# Designing a minibinder for a Paenibacillus M10 peptidase

The target is a peptidase M10 metallopeptidase domain-containing protein from an unclassified Paenibacillus.

Target sequence: MKKKILSYVLFVSLLSVPTLTYAHTVTETGSESDGYIIGTHAPTKQPKFWWTPGTDQYWKDRLNAGNNSMYSQTSNNLKVVNGTAFETNNYIEALGKQFDTWVARVVTQQSSGQHKDSWHLQFNTKYEDDYTDSQWNGIAQHELGHVFGLRDLYDSSNSAKLMYGYAGSYSGLKTTDLTGLKKIWGF

Starting binder: DDEEESVDANGNRVRRMTQKLQIKRDGKLVTVTVNVVMRGDELSFYDEDGNEMPADDAMEYIREANELHATSEEEDEYPKTPEAVEELRKKKQQ

The two are predicted to dock like this:
Amino acid sequence: MKKKILSYVLFVSLLSVPTLTYAHTVTETGSESDGYIIGTHAPTKQPKFWWTPGTDQYWKDRLNAGNNSMYSQTSNNLKVVNGTAFETNNYIEALGKQFDTWVARVVTQQSSGQHKDSWHLQFNTKYEDDYTDSQWNGIAQHELGHVFGLRDLYDSSNSAKLMYGYAGSYSGLKTTDLTGLKKIWGF
Amino acid sequence: DDEEESVDANGNRVRRMTQKLQIKRDGKLVTVTVNVVMRGDELSFYDEDGNEMPADDAMEYIREANELHATSEEEDEYPKTPEAVEELRKKKQQ
Repeated sequence: MKKKILSYVLFVSLLSVPTLTYAHTVTETGSESDGYIIGTHAPTKQPKFWWTPGTDQYWKDRLNAGNNSMYSQTSNNLKVVNGTAFETNNYIEALGKQFDTWVARVVTQQSSGQHKDSWHLQFNTKYEDDYTDSQWNGIAQHELGHVFGLRDLYDSSNSAKLMYGYAGSYSGLKTTDLTGLKKIWGF
Repeated sequence: DDEEESVDANGNRVRRMTQKLQIKRDGKLVTVTVNVVMRGDELSFYDEDGNEMPADDAMEYIREANELHATSEEEDEYPKTPEAVEELRKKKQQ
């Protein structure tokens, strides 16, 4: 017996489905001196995503470690939730981008106001051997920082922050990273 | 566009939807049909004729369609070196 369920790729869903979001307008954008900079953010505290087929378990383990740290360090407020391609347009993958210099990235595909209505997160397997497992866990959490609304920091005064713009072993939210997330999410 | 759900001969749940993806080829919009099928937790992809597509090919079409229809230019790239950071700053200024 077939059950017809109306489901959309992101483009169609944005045209057809009214969305009630809980995320609100953020009036502060931060600065390097604040130790956080605010961009667009997921529309909810626990957005769903799906793993693209064939993504190696190594990368799932790295994402899970970063996600667990994000969740615990935000007082169990912020995490991504593994769903299906039938529930969300957000996806995570690992692929080799031989001509790119990024180690990982979050790309906002669709936005409305300050919300990332859809995004994807990519690990660049070109750099797999450049970092330890622990360092990749930290990079994964850094990328989740982007999902939840933080931009990169580049001043050396922020070199210890999770959102410092160089890939490395920086794990865990520092005080000002957390302050930025609290301003977005109100926890 | 429409999602269908069924049960196969062995009682396994099967979910299916059709994606009509708009991409660019030679400056023109072209539609590629990707049928997405999920059996349990396993995804597979099929073309309009029902032939299985390699997942990498299907995902490349999905990425292309998402880029074509993107409503944001916000990209957060995590560079390795100061030189890569400077390259990102130059890109953002263009």

Nothing here is measured: all structures and outcomes are computed predictions.

## Aspartate in place of Glu4, glutamate in place of Met59

Is this design predicted to grip more tightly than the starting binder, the initial parent sequence? No, far more loosely, and with no reliable pose. The binder's Glu4 hardly meets the target, but Met59 rests against the target's Trp50, Thr52 and Tyr91. A charge plausibly suits that largely aromatic patch poorly.

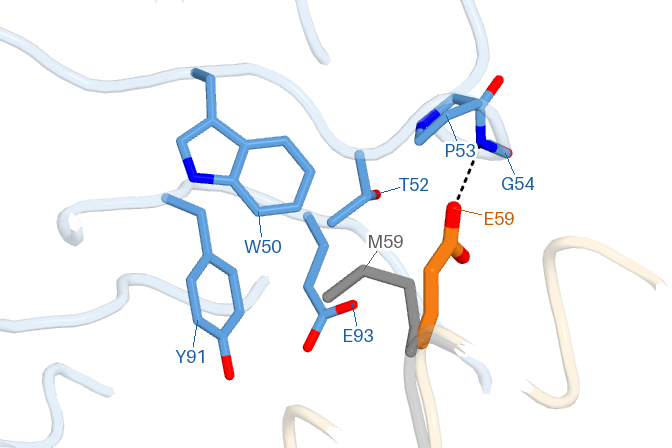
Glutamate (orange) in place of Met59 (gray), near the target's Trp50, Thr52 and Tyr91 (blue). Only one of the repeated predictions is pictured each time, with dashes for its possible hydrogen bonds; the description keeps to bonds found in a majority of the models.

## Arginine in place of Ala70, leucine in place of Pro79

Would you expect binding to improve, suffer or hold? It likely improves, making this the parent sequence. Pro79 offered a backbone bond to the target's Ala167. As the pose shifts, Leu79 takes over the binder's Tyr78 site, against the target's Val103, Ile139, His142 and Tyr166. Unlike proline, leucine can donate a backbone hydrogen bond, and it pairs with the target's Val103 and Ala104. Arg70 also bonds to the target's Thr108 backbone, so either substitution may contribute.

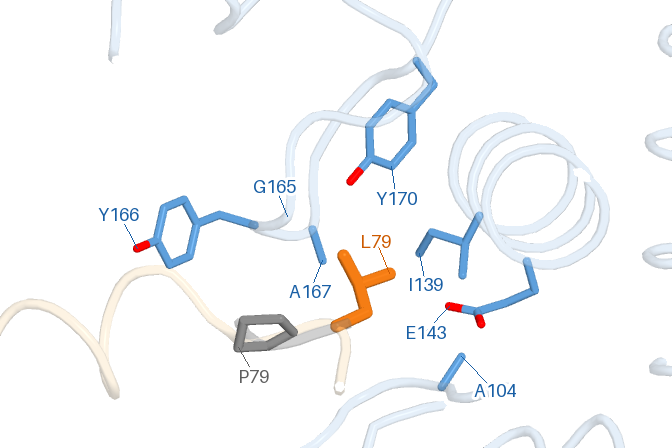
Leucine in place of Pro79, near the target's Ala104, Ile139 and Tyr166.

## Glutamate in place of Arg63, alanine in place of Glu74, glutamine in place of Leu79

Do these substitutions impair predicted binding? Yes, severely, and no dependable pose emerges. The binder's Arg63 formed a salt bridge with the target's Glu93, which glutamate should repel. Alanine cannot keep Glu74's bridges to the target's Lys116 and Arg151, and glutamine brings polarity to leucine's greasy pocket. Any of these could be responsible.

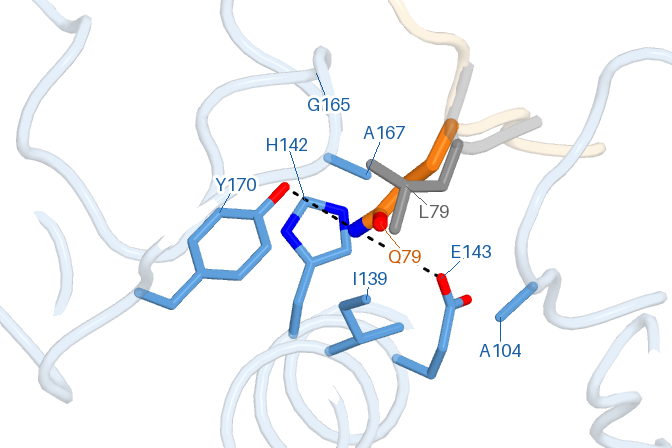
Glutamine in place of Leu79, near the target's Ile139, His142 and Glu143.

## Tyrosine in place of Met17, leucine in place of Asn66, methionine in place of Pro82

Can this design out-bind the parent sequence in the prediction? No, it falls far short, with its placement uncertain. In the parent sequence, Met17 lies against the target's Ala85 and Phe86, Asn66 meets the target's Gln109 and His120, and Pro82 only grazes the surface. The bulkier tyrosine may crowd its site, but the cause is unresolved.

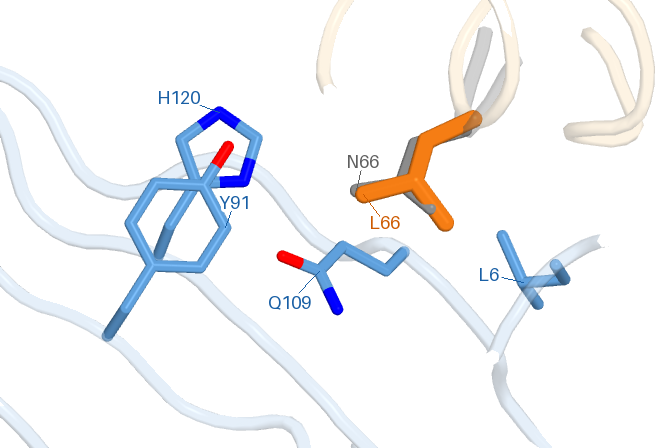
Leucine in place of Asn66, near the target's Tyr91, Gln109 and His120.

## Proline in place of Glu73, aspartate in place of Glu74, serine in place of Thr81

Is modelled binding lower or higher? Higher, and this becomes the parent sequence. Where Thr81 merely leaned on the target's Tyr127, Ser81 hydrogen-bonds to it and to the target's Thr101 backbone. Perhaps the smaller side chain lets the loop settle closer. Pro73 makes no lasting contact but may stiffen the loop, while Asp74 gives up its predecessor's salt bridges, which therefore seem dispensable here.

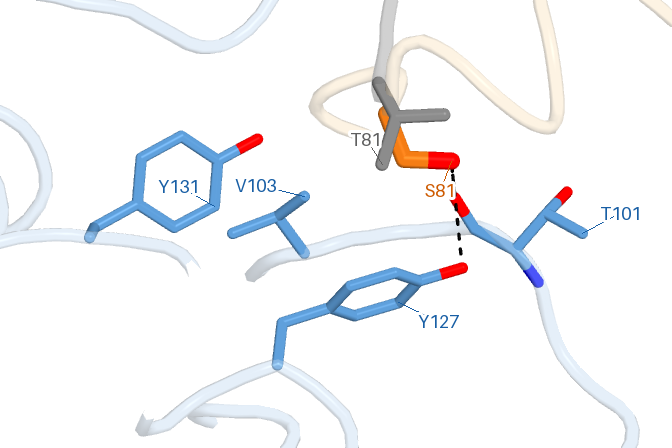
Serine in place of Thr81, near the target's Thr101 and Tyr127.

## Phenylalanine in place of Ile62, serine in place of His69, methionine in place of Tyr78

Does this design hold on more tightly? Seemingly not; its predicted grip loosens. Binder position 62 stays off the interface, Ser69 adds a bond to the target's Gln109, and Met78 lies on the target's Trp102 and Arg105 as tyrosine did. The binder's Asp76 loses a bond to the target's Thr108, but the contacts give no clear explanation.

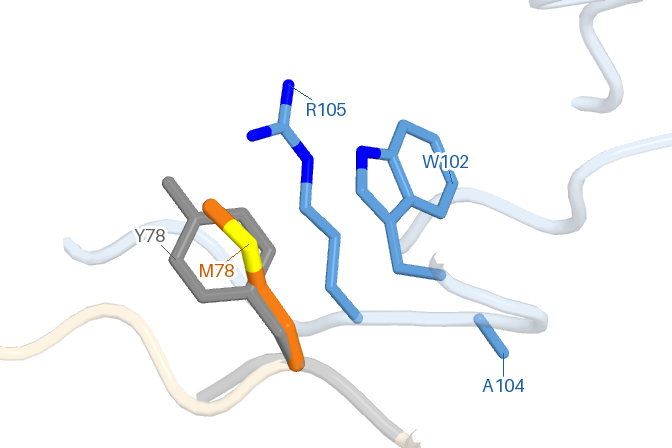
Methionine in place of Tyr78, near the target's Trp102 and Arg105.

## Alanine in place of Val36, aspartate in place of Glu75

What is your estimate: better, worse or unchanged binding? Likely about unchanged, so the parent sequence stays. Ala36 largely gives up valine's contact with the target's Phe86, and Asp75 touches the target's Thr40 without glutamate's hydrogen bond. Neither interaction appears essential.

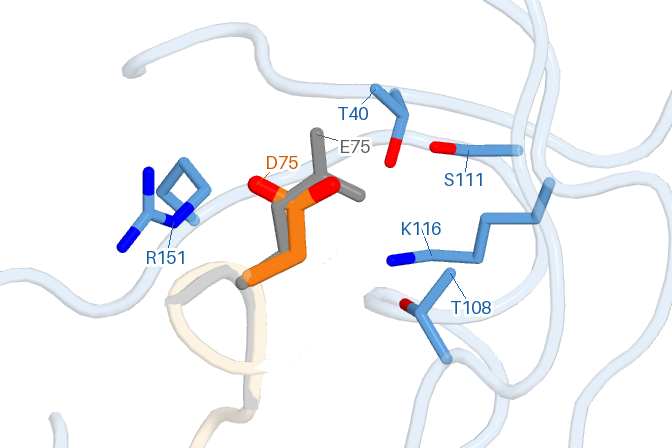
Aspartate in place of Glu75, near the target's Thr40 and Arg151.

## Tyrosine in place of Phe45, isoleucine in place of Leu79

Does this pair impair binding? Yes, predicted binding weakens. Tyr45 keeps phenylalanine's contact with the target's Pro53. Ile79, however, only skims the pocket as the pose shifts, losing the backbone bonds to the target's Val103 and Ala104. Isoleucine branches closer to the backbone than leucine, so shape may matter here as well as greasiness.

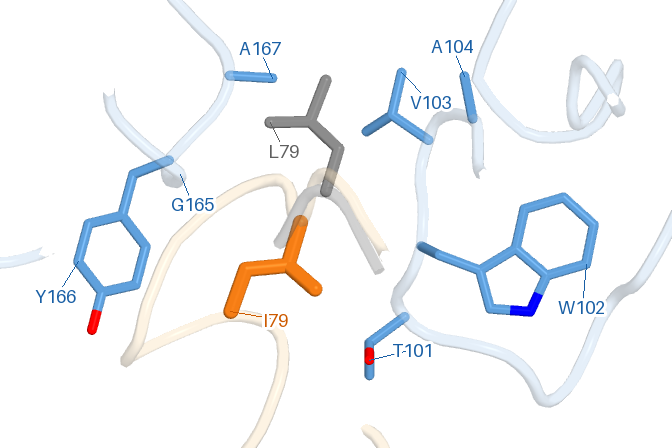
Isoleucine in place of Leu79, near the target's Val103, Ala104 and Tyr166.

## Proline in place of Arg63, methionine in place of Glu75, isoleucine in place of Leu79

Can this combination beat the parent sequence? No, predicted binding is far weaker, without a credible pose. Proline removes the bridge to the target's Glu93 and may kink the binder's first helix. Methionine cannot match Glu75's bond to the target's Thr40, and isoleucine may again fit the pocket badly.

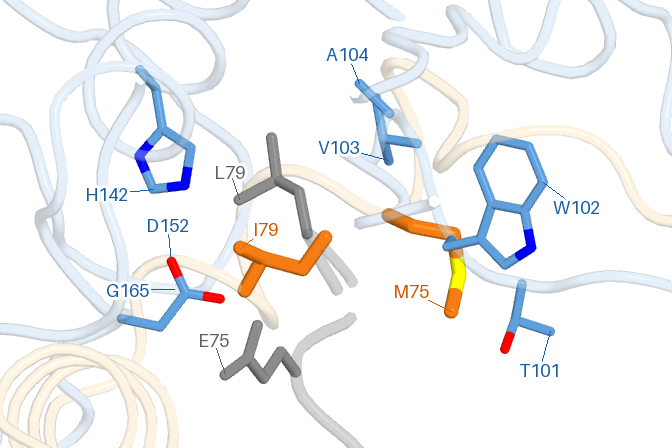
Isoleucine in place of Leu79 and methionine in place of Glu75, laid onto the earlier design's pose, with the target's Val103, His142 and Asp152.

## Isoleucine in place of Val7, proline in place of Glu75

Is expected binding lower or higher? Neither; it is essentially the same, and the parent sequence stands. Binder position 7 has no stable target contact either way. Pro75 rests on the target's Arg151, while the binder's Asp74 takes over the bond to the target's Thr40, perhaps compensating.

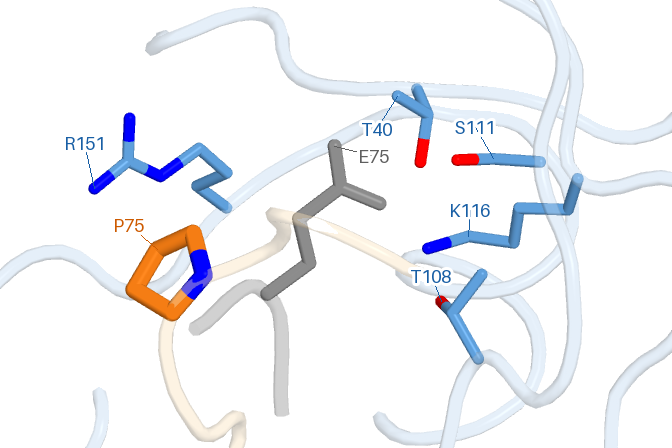
Proline in place of Glu75, near the target's Thr40 and Arg151.

## Leucine in place of Met38, phenylalanine in place of Asn66

Does the modelled grip tighten? Seemingly not; it stays similar, and neither substitution is kept. Leu38 covers the target's Thr84 and Phe86 as methionine did. Phe66 trades asparagine's hydrogen bond to the target's Tyr91 for packing against that residue, Leu10 and Leu14, possibly an even exchange.

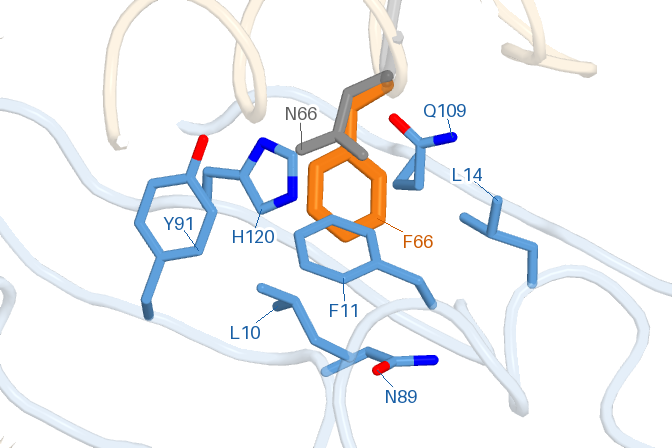
Phenylalanine in place of Asn66, near the target's Leu10, Leu14 and Tyr91.

## Leucine in place of Arg15, glutamate in place of Tyr78

Should we expect binding to improve, decline or hold? It likely improves, giving a new parent sequence. Glu78 keeps tyrosine's contacts with the target's Trp102 and Arg105 and adds a salt bridge to that arginine. Leu15 touches the target's Phe86 as arginine did, but without a charge beside the ring. Both changes make chemical sense, and neither is tested alone.

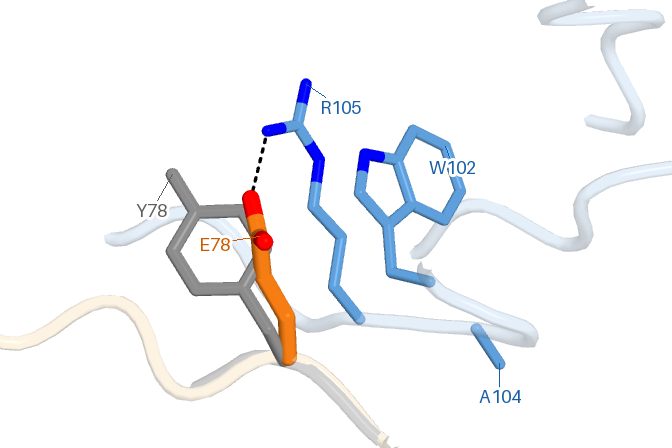
Glutamate in place of Tyr78, near the target's Trp102 and Arg105.

## Aspartate in place of Glu4, lysine in place of Glu75

Do these substitutions impair binding? No, predicted binding is left about intact, though neither is adopted. Asp4 touches the target's Lys2 without the salt bridge glutamate now makes, and Lys75 leaves the target's Thr40. Tolerance of Asp4 here points to glutamate at binder position 59 as the likelier problem in the first design.

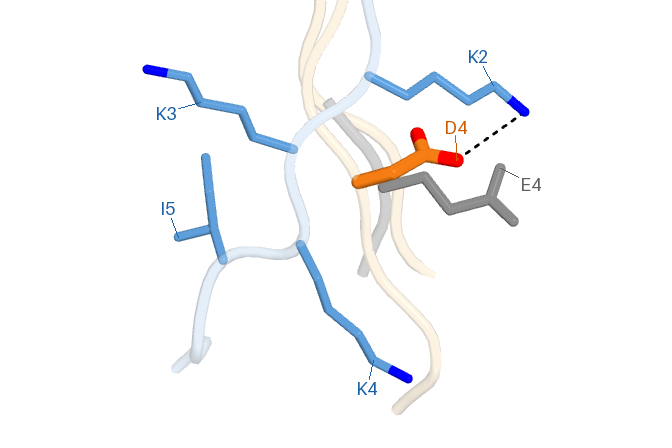
Aspartate in place of Glu4, near the target's Lys2 and Lys4.

## Phenylalanine in place of Glu3, asparagine in place of Ser81

Can this design out-bind the parent sequence? No, the prediction is roughly a tie, so nothing carries forward. Phe3 retains contact with the target's Phe86 but not Leu6. Asn81 keeps the backbone pairing with the target's Thr101 and swaps serine's other hydrogen bonds for new ones to the target's Asp130 and Tyr131. Either small polar residue seems to serve.

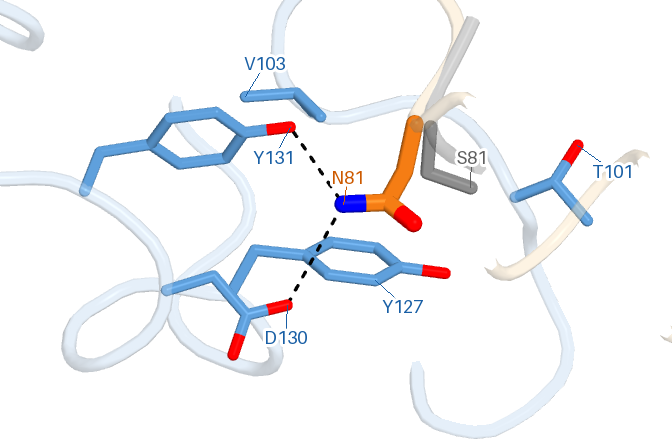
Asparagine in place of Ser81, near the target's Thr101, Asp130 and Tyr131.

## Serine in place of Glu4, tyrosine in place of Glu77

Is computed binding lower or higher? About the same, leaving the parent sequence in place. Both substitutions give up salt bridges, to the target's Lys2 and Arg151 respectively. Tyr77 still touches the target's His146, pairs its backbone with the target's Val106 and removes a negative charge near the target's Asp152, which may offset the losses.

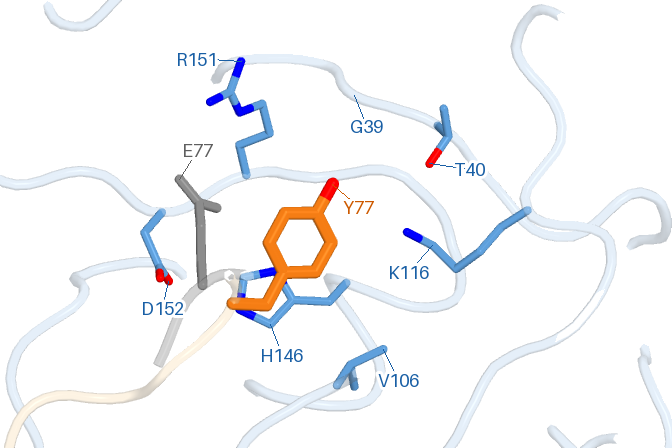
Tyrosine in place of Glu77, near the target's Val106, His146 and Arg151.

## Alanine in place of Glu5, isoleucine in place of Arg63, glutamine in place of Glu77

Does this design cling more tightly? Seemingly not; its predicted grip loosens greatly. Ala5 preserves glutamate's contacts with the target's Lys3 and Ile5. Gln77 loses the bridge to the target's Arg151, but so did tyrosine, with little effect. Suspicion falls on Ile63, which loses both the bridge to the target's Glu93 and the packing on Leu95.

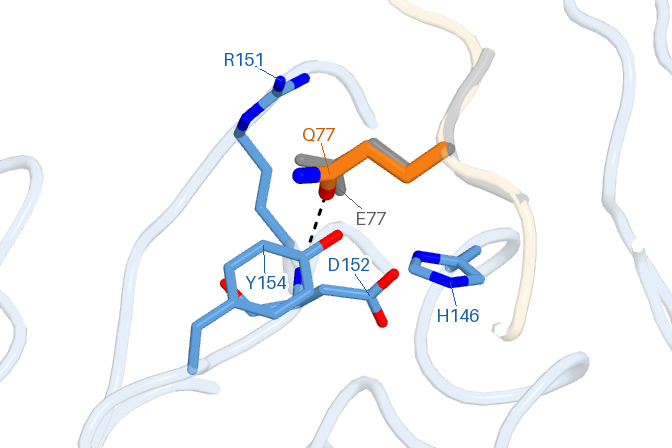
Glutamine in place of Glu77, near the target's Arg151 and Asp152.

## Threonine in place of Glu4, leucine in place of Met17, leucine in place of Glu75

Would you expect binding to gain, suffer or hold? It likely suffers. Leu17 still meets the target's Phe86, while Thr4 and Leu75 drop bonds to the target's Lys2 and Thr40, losses tolerated before. Farther away, the binder's Ser81 loses hydrogen bonds to the target's Thr101 and Tyr127. That may matter, though the contacts do not reveal which substitution causes it.

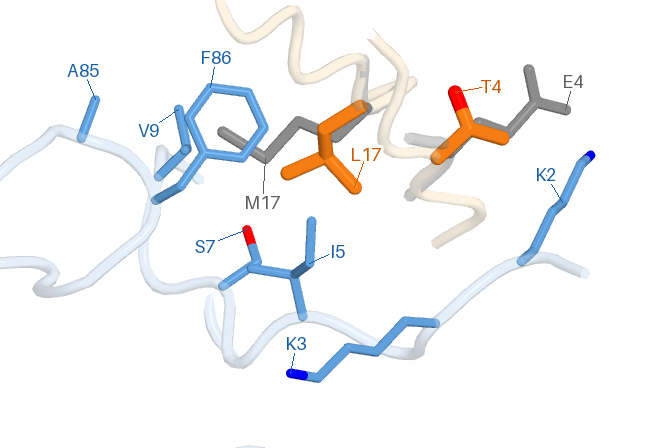
Leucine in place of Met17 and threonine in place of Glu4, near the target's Phe86 and Lys2.

## What the predictions favor

The best design carries Leu15, Arg70, Pro73, Asp74, Glu78, Leu79 and Ser81. It is predicted to bind far better than the starting binder, with a confidently modelled interface.

Final binder: DDEEESVDANGNRVLRMTQKLQIKRDGKLVTVTVNVVMRGDELSFYDEDGNEMPADDAMEYIREANELHRTSPDEDEELKSPEAVEELRKKKQQ

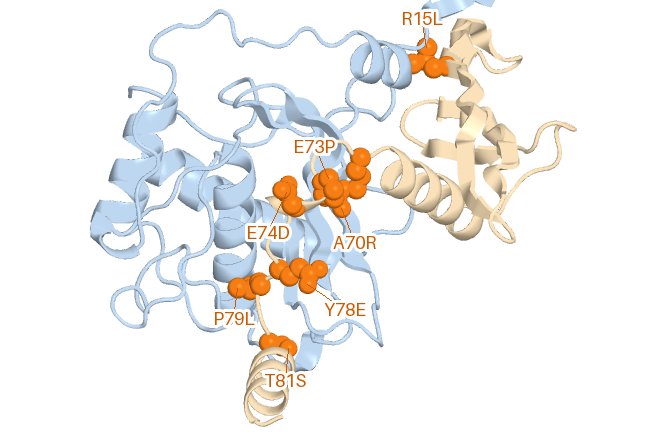
The final complex, with the target pale blue, the binder pale orange and side chains that differ from the start as orange spheres.

Since substitutions always come in groups, individual preferences are inferences. The predictions favor a binder loop that pairs with the target's backbone and seats leucine at position 79 against the target's Ile139, His142 and Tyr166. Nearby, they favor glutamate at binder position 78, facing the target's Arg105, and a small polar residue at 81, by the target's Thr101 and Tyr127.

In the binder's first helix, they favor Arg63 opposite the target's Glu93 and nonpolar Met59 against the target's Trp50. Hydrophobic binder residues at 15, 17 and 38 cover the target's Phe86. Binder positions 4 and 75 accept varied side chains, and 66 accepts asparagine or phenylalanine.

The changes to avoid, each found only in designs with weaker predicted binding, are replacing Arg63, putting glutamate at 59, and exchanging Leu79 for isoleucine or glutamine.